# Nanobody substitutions against a Costars family protein

The target was a Costars family protein from Oryzinae.

Target sequence: MNVEEEVGKLKEEIQRLGQKQPDGSYKVTFGVIFNDDRCANIFEALVGTLRAAKKRKIVKYDGELLLQGAHDNVEITLLPPPAVAAA

Starting nanobody, numbered sequentially along the chain: QVQLVESGGGLVQAGGSLRLSCAASGRIDGPYYMGWFRQAPGKEREFVAVVAMSEDVSDYAHSVKGRFTISRDNAKNTVYLQMNSLKPEDTAVYYCAVIPLRPRRPMEYYWGQGTQVTVSS

In silico complex, binder last:
């Protein structure tokens, strides 16, 4: 699975596992994603997929090298699609 | 099988510095992280610092940012923790870890035996 495909799947799984916010974003912790059985079968290297999505400004979160246990409570925010009417 | 050997712990006065080393031996297939954790008496083991072995990126616990620096020497499969401006609350056993980035869950940690760091006031 290539990076574009994994990032696409990541967006879907954050929407499934996370809580929708008033601004259209979704929030879920790293631990919830990492420990989810479906995500375990989708993502070979979840931390790498998260870093790629962050670089593309699709998600935001603090840190880079998230570790199970130590960083389970790090909040991942899936940003809403840009509402670009003028650009 | 991975074996880890820490060194560099000891007794130091507050404000002082220590440099920990951790050499990994054995076979590690694929990409991995190396890091440092610590455990004070009566407390759970806590994260200190981590570095990727394949790229120039690291993370730190908030409590040590600006004081501790993790670095690596890939030719020796070794990581270092430079600890500056030490405080009594940094007193703990420091453990080196290897964290292979395999698809298996949970994350598989290989631990060293630990090295004692004691910071006196």
């Amino acid at each position: 699975m290539n990076v574009e495909e994994e990032v696409g799947k990541l967006k879907e799984e954050i929407q499934r596992l996370g809580q929708k916010q008033p601004d259209g974003s979704y929030k879920v912790t790293f631990g919830v994603i990492f420990n989810d059985d479906r995500c375990a079968n989708i993502f070979e290297a979840l931390v790498g997929t998260l870093r790629a999505a962050k670089k593309r400004k699709i998600v935001k979160y603090d840190g880079e090298l998230l570790l199970q246990g130590a960083h389970d409570n790090v909040e991942i925010t899936l940003l809403p699609p840009p509402a670009v009417a003028a650009a | 099988q991975v074996q880890l050997v820490e060194s560099g712990g000891g007794l130091v006065q507050a404000g002082g510095s220590l440099r920990l080393s951790c050499a990994a031996s054995g076979r590690i297939d694929g990409p991995y992280y190396m890091g440092w954790f610590r455990q004070a008496p009566g407390k759970e083991r806590e994260f200190v610092a981590v570095v990727a072995m394949s790229e120039d990126v690291s993370d730190y616990a908030h409590s040590v940012k600006g004081r501790f620096t993790i670095s690596r020497d890939n030719a020796k499969n070794t990581v270092y923790l430079q600890m500056n401006s030490l405080k009594p609350e940094d007193t703990a056993v420091y453990y080196c870890a290897v964290i292979p980035l395999r698809p298996r869950r949970p994350m598989e940690y290989y631990w060293g035996q630990g090295t004692q760091v004691t910071v006196s006031s």

All structures and outcomes here were computed rather than measured, with effects on binding inferred from predicted complexes.

## The binder loops around target L65

The first mutant combined Y33Q in CDR1 with P100L in CDR3, and it outperformed the starting design in silico. Binder Y33 had packed against L65 and L67, two leucines in a target loop, while the smaller, polar glutamine touched only L65. Position 100 made no steady target contact as proline or leucine, and elsewhere binder R104 gained a contact with target A40. This mutant could not show which substitution mattered. Both were carried forward as the baseline, the best design so far, on which the next mutants were built.

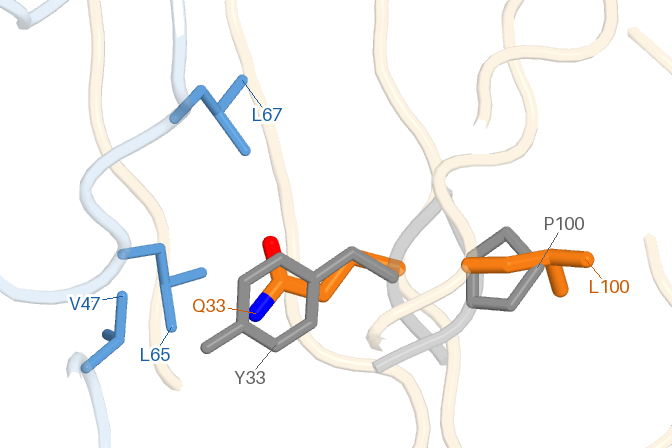
Y33Q and P100L with target V47, L65 and L67, showing old side chains in gray, new ones in orange and target residues in blue. Here and below, any dashes link polar atoms that lie close in one sampled model; the text follows the consensus of the predictions, so the two can differ.

A52S, in CDR2, left the modelled interface about the same. Serine rested against target L65 just as alanine had. The two are close in size, and the added hydroxyl apparently brought neither an advantage nor a penalty, so the baseline kept its alanine.

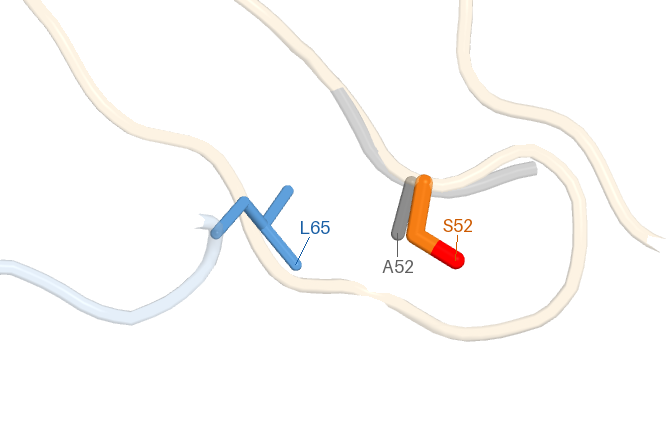
A52S beside target L65.

S58N, also in CDR2, performed on a par with the baseline and was not adopted. Serine and asparagine both only grazed target L65, so exchanging one small polar residue for another probably had little to act on. A contact between binder P103 and target E44 disappeared at no evident cost.

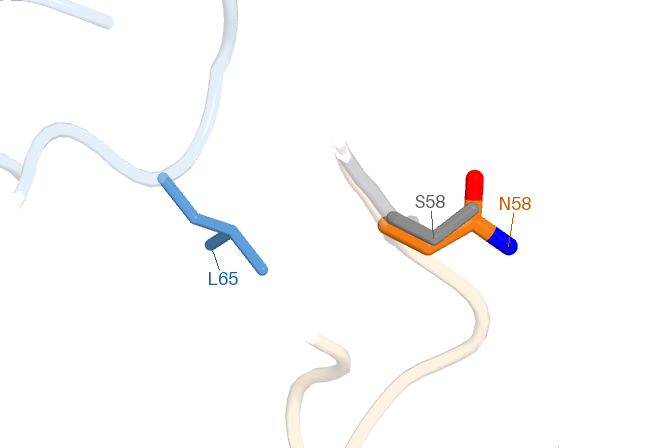
S58N and nearby target L65.

## CDR3 beside target E44

The CDR3 mutant R104S underperformed in silico. The arginine had lain against target A40, N41 and E44, donating a hydrogen bond to the N41 backbone and forming a salt bridge with E44. Serine made hydrogen bonds to the backbone of target F43 and E44 instead. Binder R105 picked up contacts with target F34 and N35, while binder P103 lost its contact with E44. The new bonds apparently did not make up for the surface that a large side chain had covered, and R104 stayed.

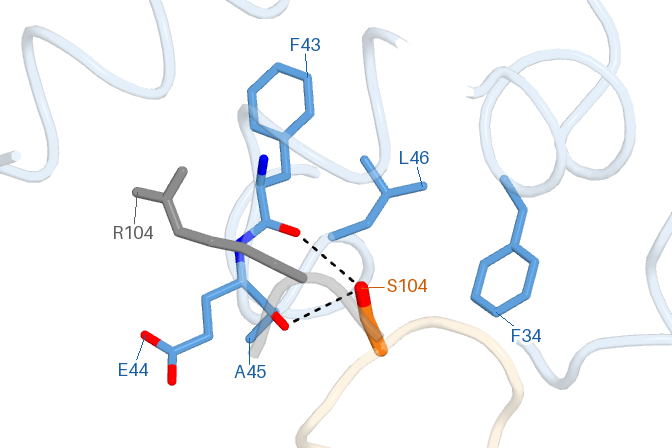
R104S, with the old binder laid onto the new pose, among target F34, F43, E44, A45 and L46.

One position earlier in CDR3, P103A made no appreciable difference to the modelled interface. Alanine packed against target E44 as proline had, suggesting that this contact did not need the ring. The baseline was unchanged.

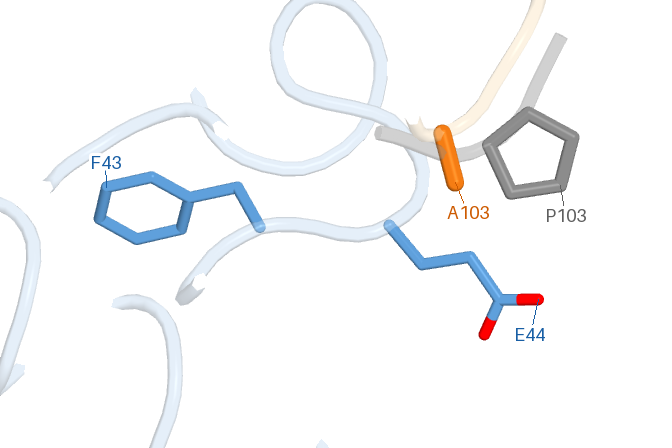
P103A next to target F43 and E44.

## Binder positions 59 and 104, and CDR1

When D59F in CDR2 was paired with R104H in CDR3, the modelled interface deteriorated severely. Binder D59 had packed against target G63 and E64 and formed hydrogen bonds with the backbone of E64 and L65. A carboxylate is well suited to accepting bonds from exposed backbone NH groups, which a phenyl ring cannot do. Histidine, meanwhile, is shorter than arginine and usually uncharged. The mutant could not be placed reliably on the target, so its contacts were unknown and neither substitution could be singled out.

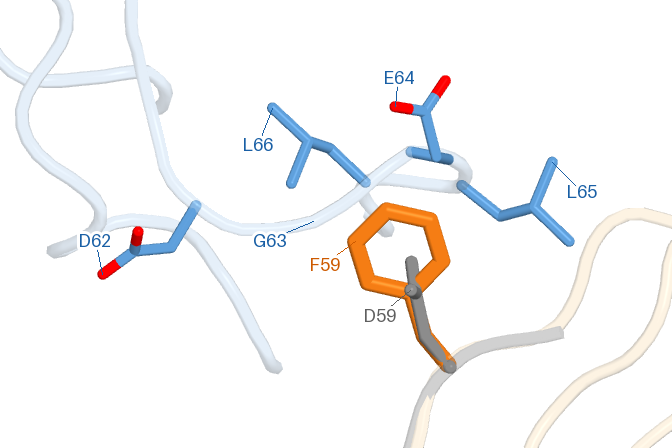
D59F, with the mutant laid onto the earlier design's pose, near target D62, G63, E64, L65 and L66.

P31K, in CDR1, improved the modelled interface and joined Y33Q and P100L in the baseline. Neither proline nor lysine made a steady target contact, and the only other change was the loss of the contact between binder P103 and target E44. The contacts did not explain the gain. A freer CDR1 backbone or the added positive charge might have contributed.

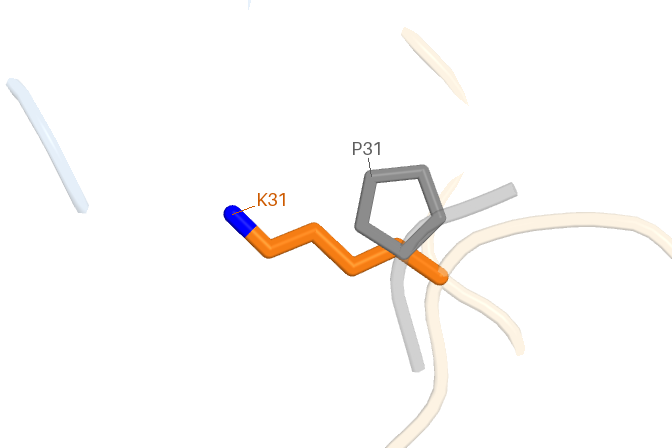
P31K, with no target residue close enough to be drawn.

## CDR2 and CDR3 along the target's G63–Q68 loop

P106I, in CDR3, fell far below the new baseline in silico. The proline had only brushed target F34 and Q68, and isoleucine kept just the light touch on F34. Binder R105 gained packing against target F34 and A40, but binder R104 stopped packing on target E44, and the backbone of binder M107 lost its hydrogen bond to target Q68. Proline restricts backbone rotation, so it may have held this stretch of CDR3 in a shape that let its neighbours reach the target.

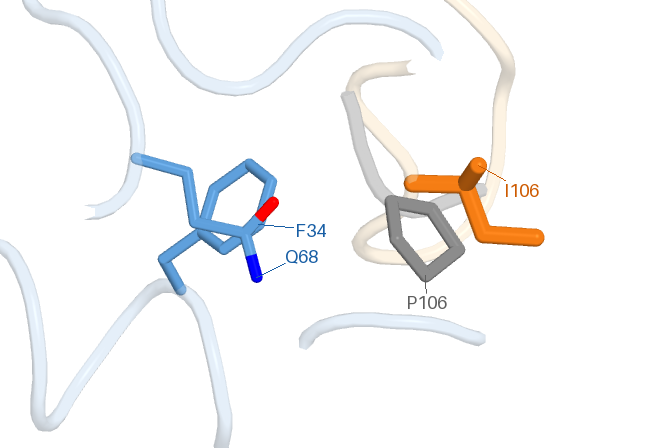
P106I with target F34 and Q68.

The CDR3 double mutant P106K with M107I also underperformed by a wide margin. In the baseline, M107 packed against target F34, L67 and Q68, where a flexible, nonpolar side chain could adapt to an uneven surface. Isoleucine is shorter and branches close to the backbone, and lysine removed the constraint of the adjacent proline. No dependable complex was predicted. Since replacing P106 alone had already been costly, the result said little about isoleucine at 107.

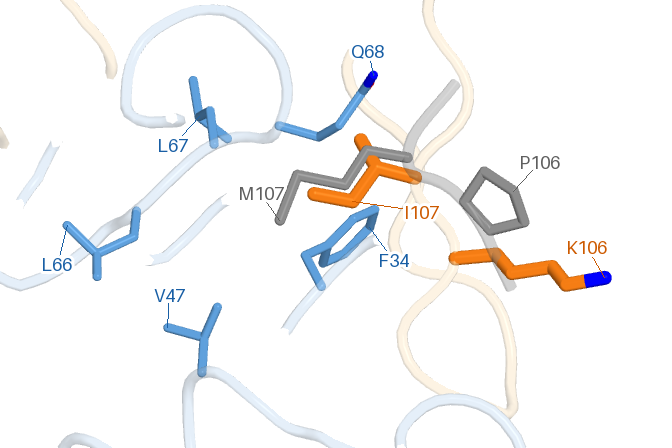
M107I and P106K with target F34, V47, L66, L67 and Q68.

Combining D59S in CDR2 with P106A in CDR3 made the modelled interface much worse. Serine can form hydrogen bonds, but it lacks the charge and reach with which aspartate met the backbone of target E64 and L65. Alanine removed the proline ring beside target F34 and Q68. The mutant's position on the target was too uncertain to read contacts from, and either substitution could have been responsible.

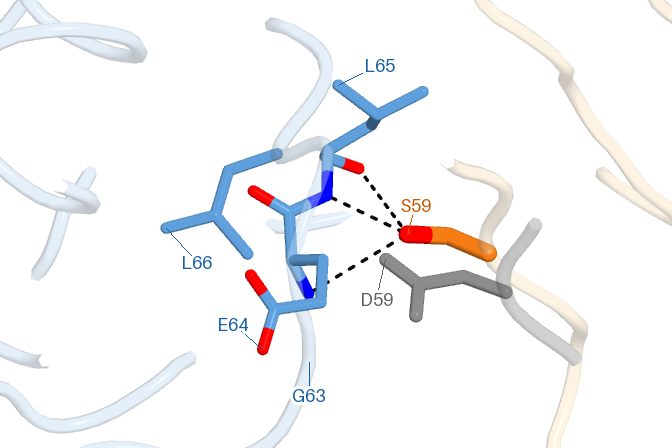
D59S beside target G63, E64, L65 and L66.

M107W with Y109K, both in CDR3, underperformed heavily in silico. These positions had both engaged target Q68: M107 through packing and a hydrogen bond from its own backbone, and Y109 through a hydrogen bond to the Q68 backbone. A rigid tryptophan might not have fitted where methionine lay against target F34 and L67, and lysine might not have reproduced the tyrosine's bond. Without a credible predicted complex, neither explanation could be checked.

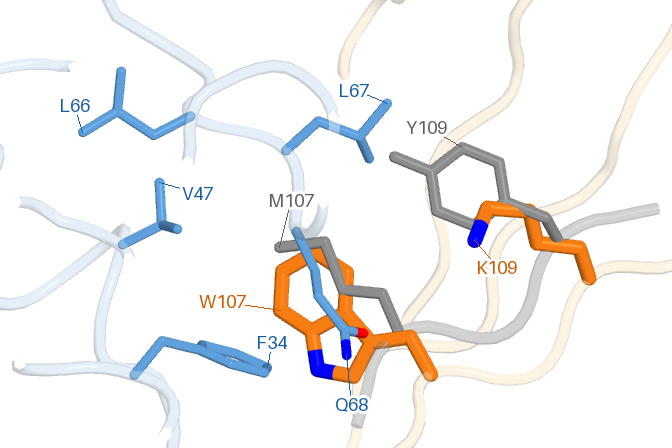
M107W and Y109K with target F34, V47, L66, L67 and Q68.

The modelled interface deteriorated sharply with D59L in CDR2 and Y109I in CDR3. Leucine is roughly the shape of aspartate, but neither it nor isoleucine has a side chain that can form hydrogen bonds. The pair therefore removed the groups that had bonded to the target backbone at E64, L65 and Q68. No reliable placement emerged, and the two effects could not be separated.

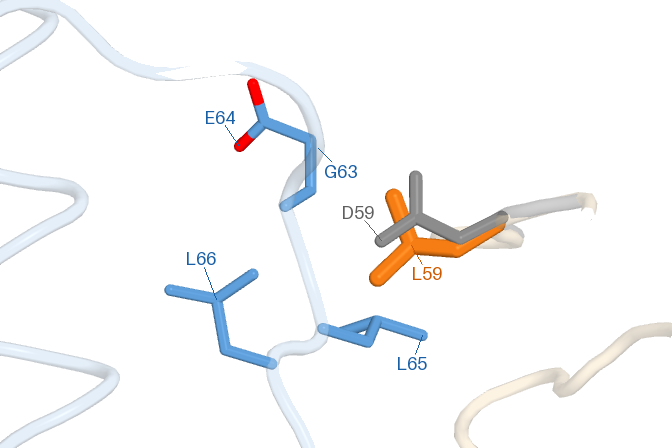
D59L, with the mutant laid onto the earlier design's pose, near target G63, E64, L65 and L66.

D59K on its own performed far worse than the baseline in silico. It replaced a short hydrogen bond acceptor with a long, positively charged donor, and the prediction no longer settled on a trustworthy complex. Lysine might have seemed a natural partner for acidic target E64, but the aspartate's hydrogen bonds had been to the backbone there. This was the most direct evidence that D59 mattered, and it was consistent with the double mutants carrying phenylalanine, serine or leucine at this position.

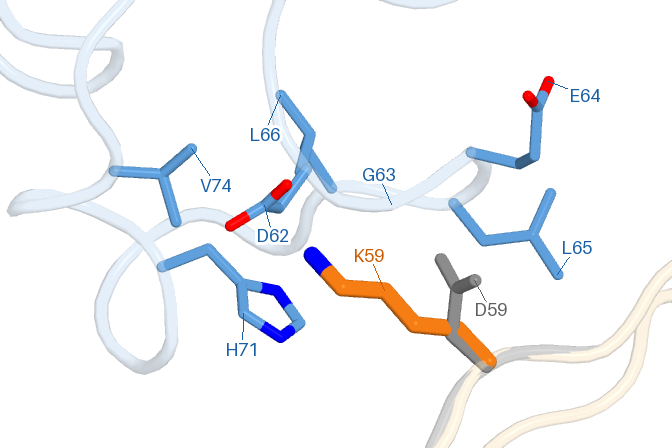
D59K, with the mutant laid onto the earlier design's pose, among target D62, G63, E64, L65, L66, H71 and V74.

Pairing I99L with Y109I in CDR3 produced a large deterioration in the modelled interface. Binder I99 had packed against target L67, and leucine kept its nonpolar character while moving the branch point. Isoleucine at 109 again removed the hydroxyl available to the backbone of target Q68. The binder's placement was uncertain. Loss of the tyrosine was a plausible cause, although Y109 was never changed alone.

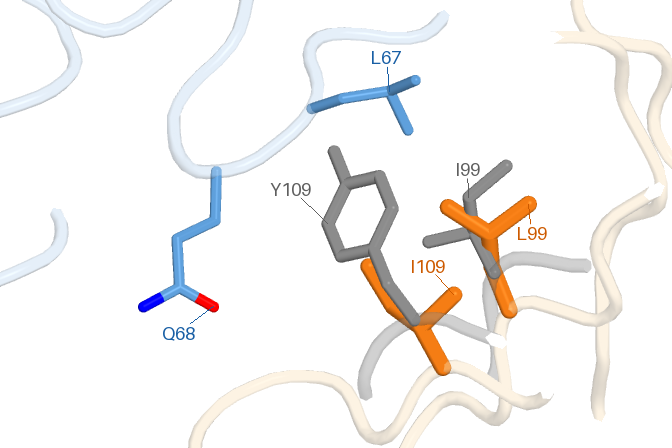
I99L and Y109I beside target L67 and Q68.

## Binder positions 57, 104 and 33

V57E, in CDR2, underperformed substantially in silico. Valine had packed against target E64 and L65. Glutamate kept the L65 contact, lost the one with E64 and formed a salt bridge with R51 on a target helix, while binder R104 gained a contact with target N41. Target R51 already had a partner in binder E55, so the new bridge may have added little. The substitution also put a negative charge against a leucine and near acidic target E64, which probably cost more than the bridge returned.

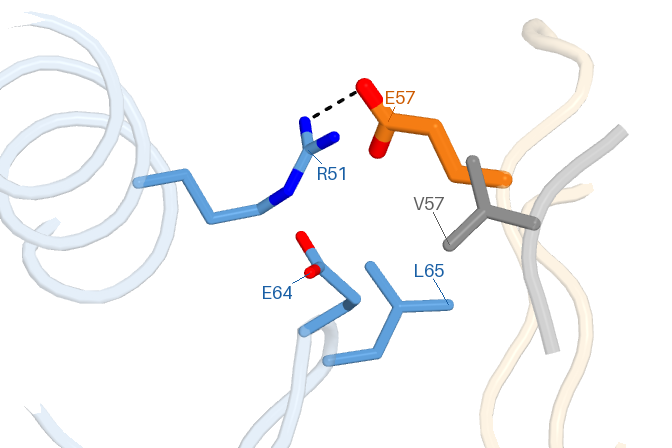
V57E with target R51, E64 and L65.

V57I in CDR2 together with R104Y in CDR3 roughly matched the baseline in silico and was not carried forward. Isoleucine preserved the valine's nonpolar packing on target E64 and L65. In this baseline, R104 packed against target E44 and shared a backbone-to-backbone hydrogen bond with it. Tyrosine kept both and also reached target N41 and F43, and binder P103 regained its E44 contact. Set beside R104S, this suggested that size mattered more than charge at 104, though the two substitutions could have offset each other.

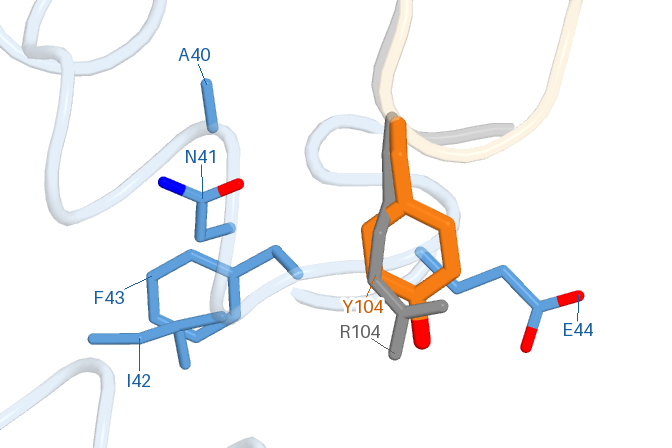
R104Y with target A40, N41, I42, F43 and E44.

Q33Y restored the original CDR1 residue, and the modelled interface deteriorated. Tyrosine touched both target L65 and L67, where glutamine touched only L65. Binder P103 regained its contact with target E44, but binder R104 stopped packing there. Because L100 and K31 remained in place, this reversal showed that glutamine itself was favored over tyrosine in this baseline.

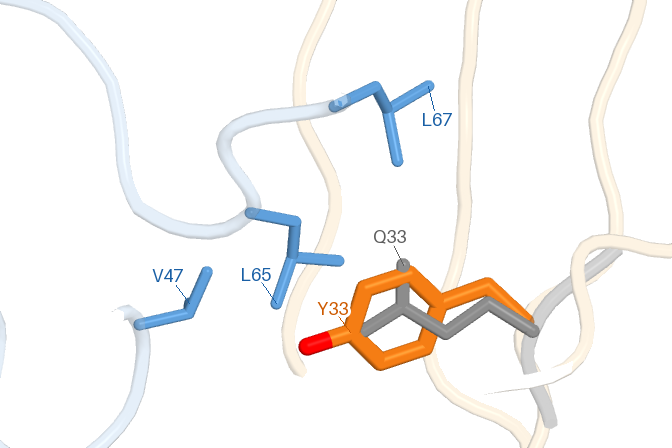
Q33Y with target V47, L65 and L67.

Q33M likewise underperformed the baseline in silico. Methionine also added a contact with target L67, while binder R104 lost both its packing and its backbone hydrogen bond with target E44. Both more hydrophobic residues at 33 thus reached L67 at the same time as R104 lost contact with E44. They may have shifted how the binder sat on the target, although the contacts alone could not establish that.

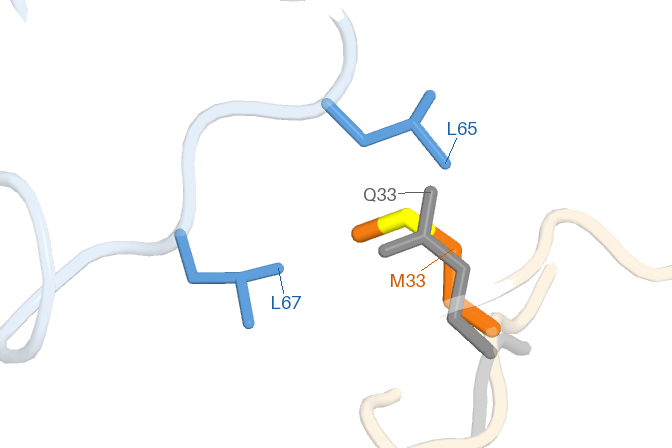
Q33M with target L65 and L67.

## The resulting design

The best design overall carried P31K, Y33Q and P100L. It far outperformed the starting nanobody in silico, although its predicted interface was only moderately confident. Of these substitutions, only position 33 made steady contact with the target, and the contribution of P100L was never isolated.

Final nanobody sequence: QVQLVESGGGLVQAGGSLRLSCAASGRIDGKYQMGWFRQAPGKEREFVAVVAMSEDVSDYAHSVKGRFTISRDNAKNTVYLQMNSLKPEDTAVYYCAVILLRPRRPMEYYWGQGTQVTVSS

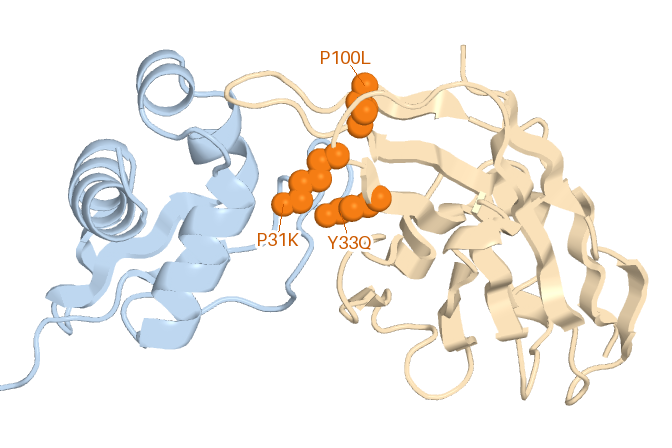
The whole final complex, with the target in pale blue, the binder in pale orange and the side chains that differ from the start as orange spheres.

## What the predictions favored on this target

The modelled interface centred on the target loop from G63 to H71, whose two exposed leucines were covered mostly by nonpolar side chains. Binder V50, A52 and V57 met target L65, while binder V50, I99, M107 and framework F37 and F47 met target L67. The two phenylalanines also reached target A70, and binder E55 paired with target R51. Positions 37, 47, 50 and 55 were never varied, so their preferences remained untested.

The predictions favored aspartate at binder position 59, facing the backbone of target E64 and L65, and proline at 106, probably for the shape it gave CDR3. They also supported keeping M107 and Y109 beside target Q68, though that evidence came only from double mutants. Position 57 appeared to need a branched nonpolar residue and 104 a large one, while glutamine was preferred at 33 and lysine over proline at 31. The modest changes tried at 52, 58 and 103 were neutral.

The changes to avoid, by these predictions, were replacing D59 or P106, adding an acid at 57, shrinking 104 to serine, and using tyrosine or methionine at 33. An extra salt bridge or hydrophobic contact did not improve the modelled interface when existing contacts were lost along with it.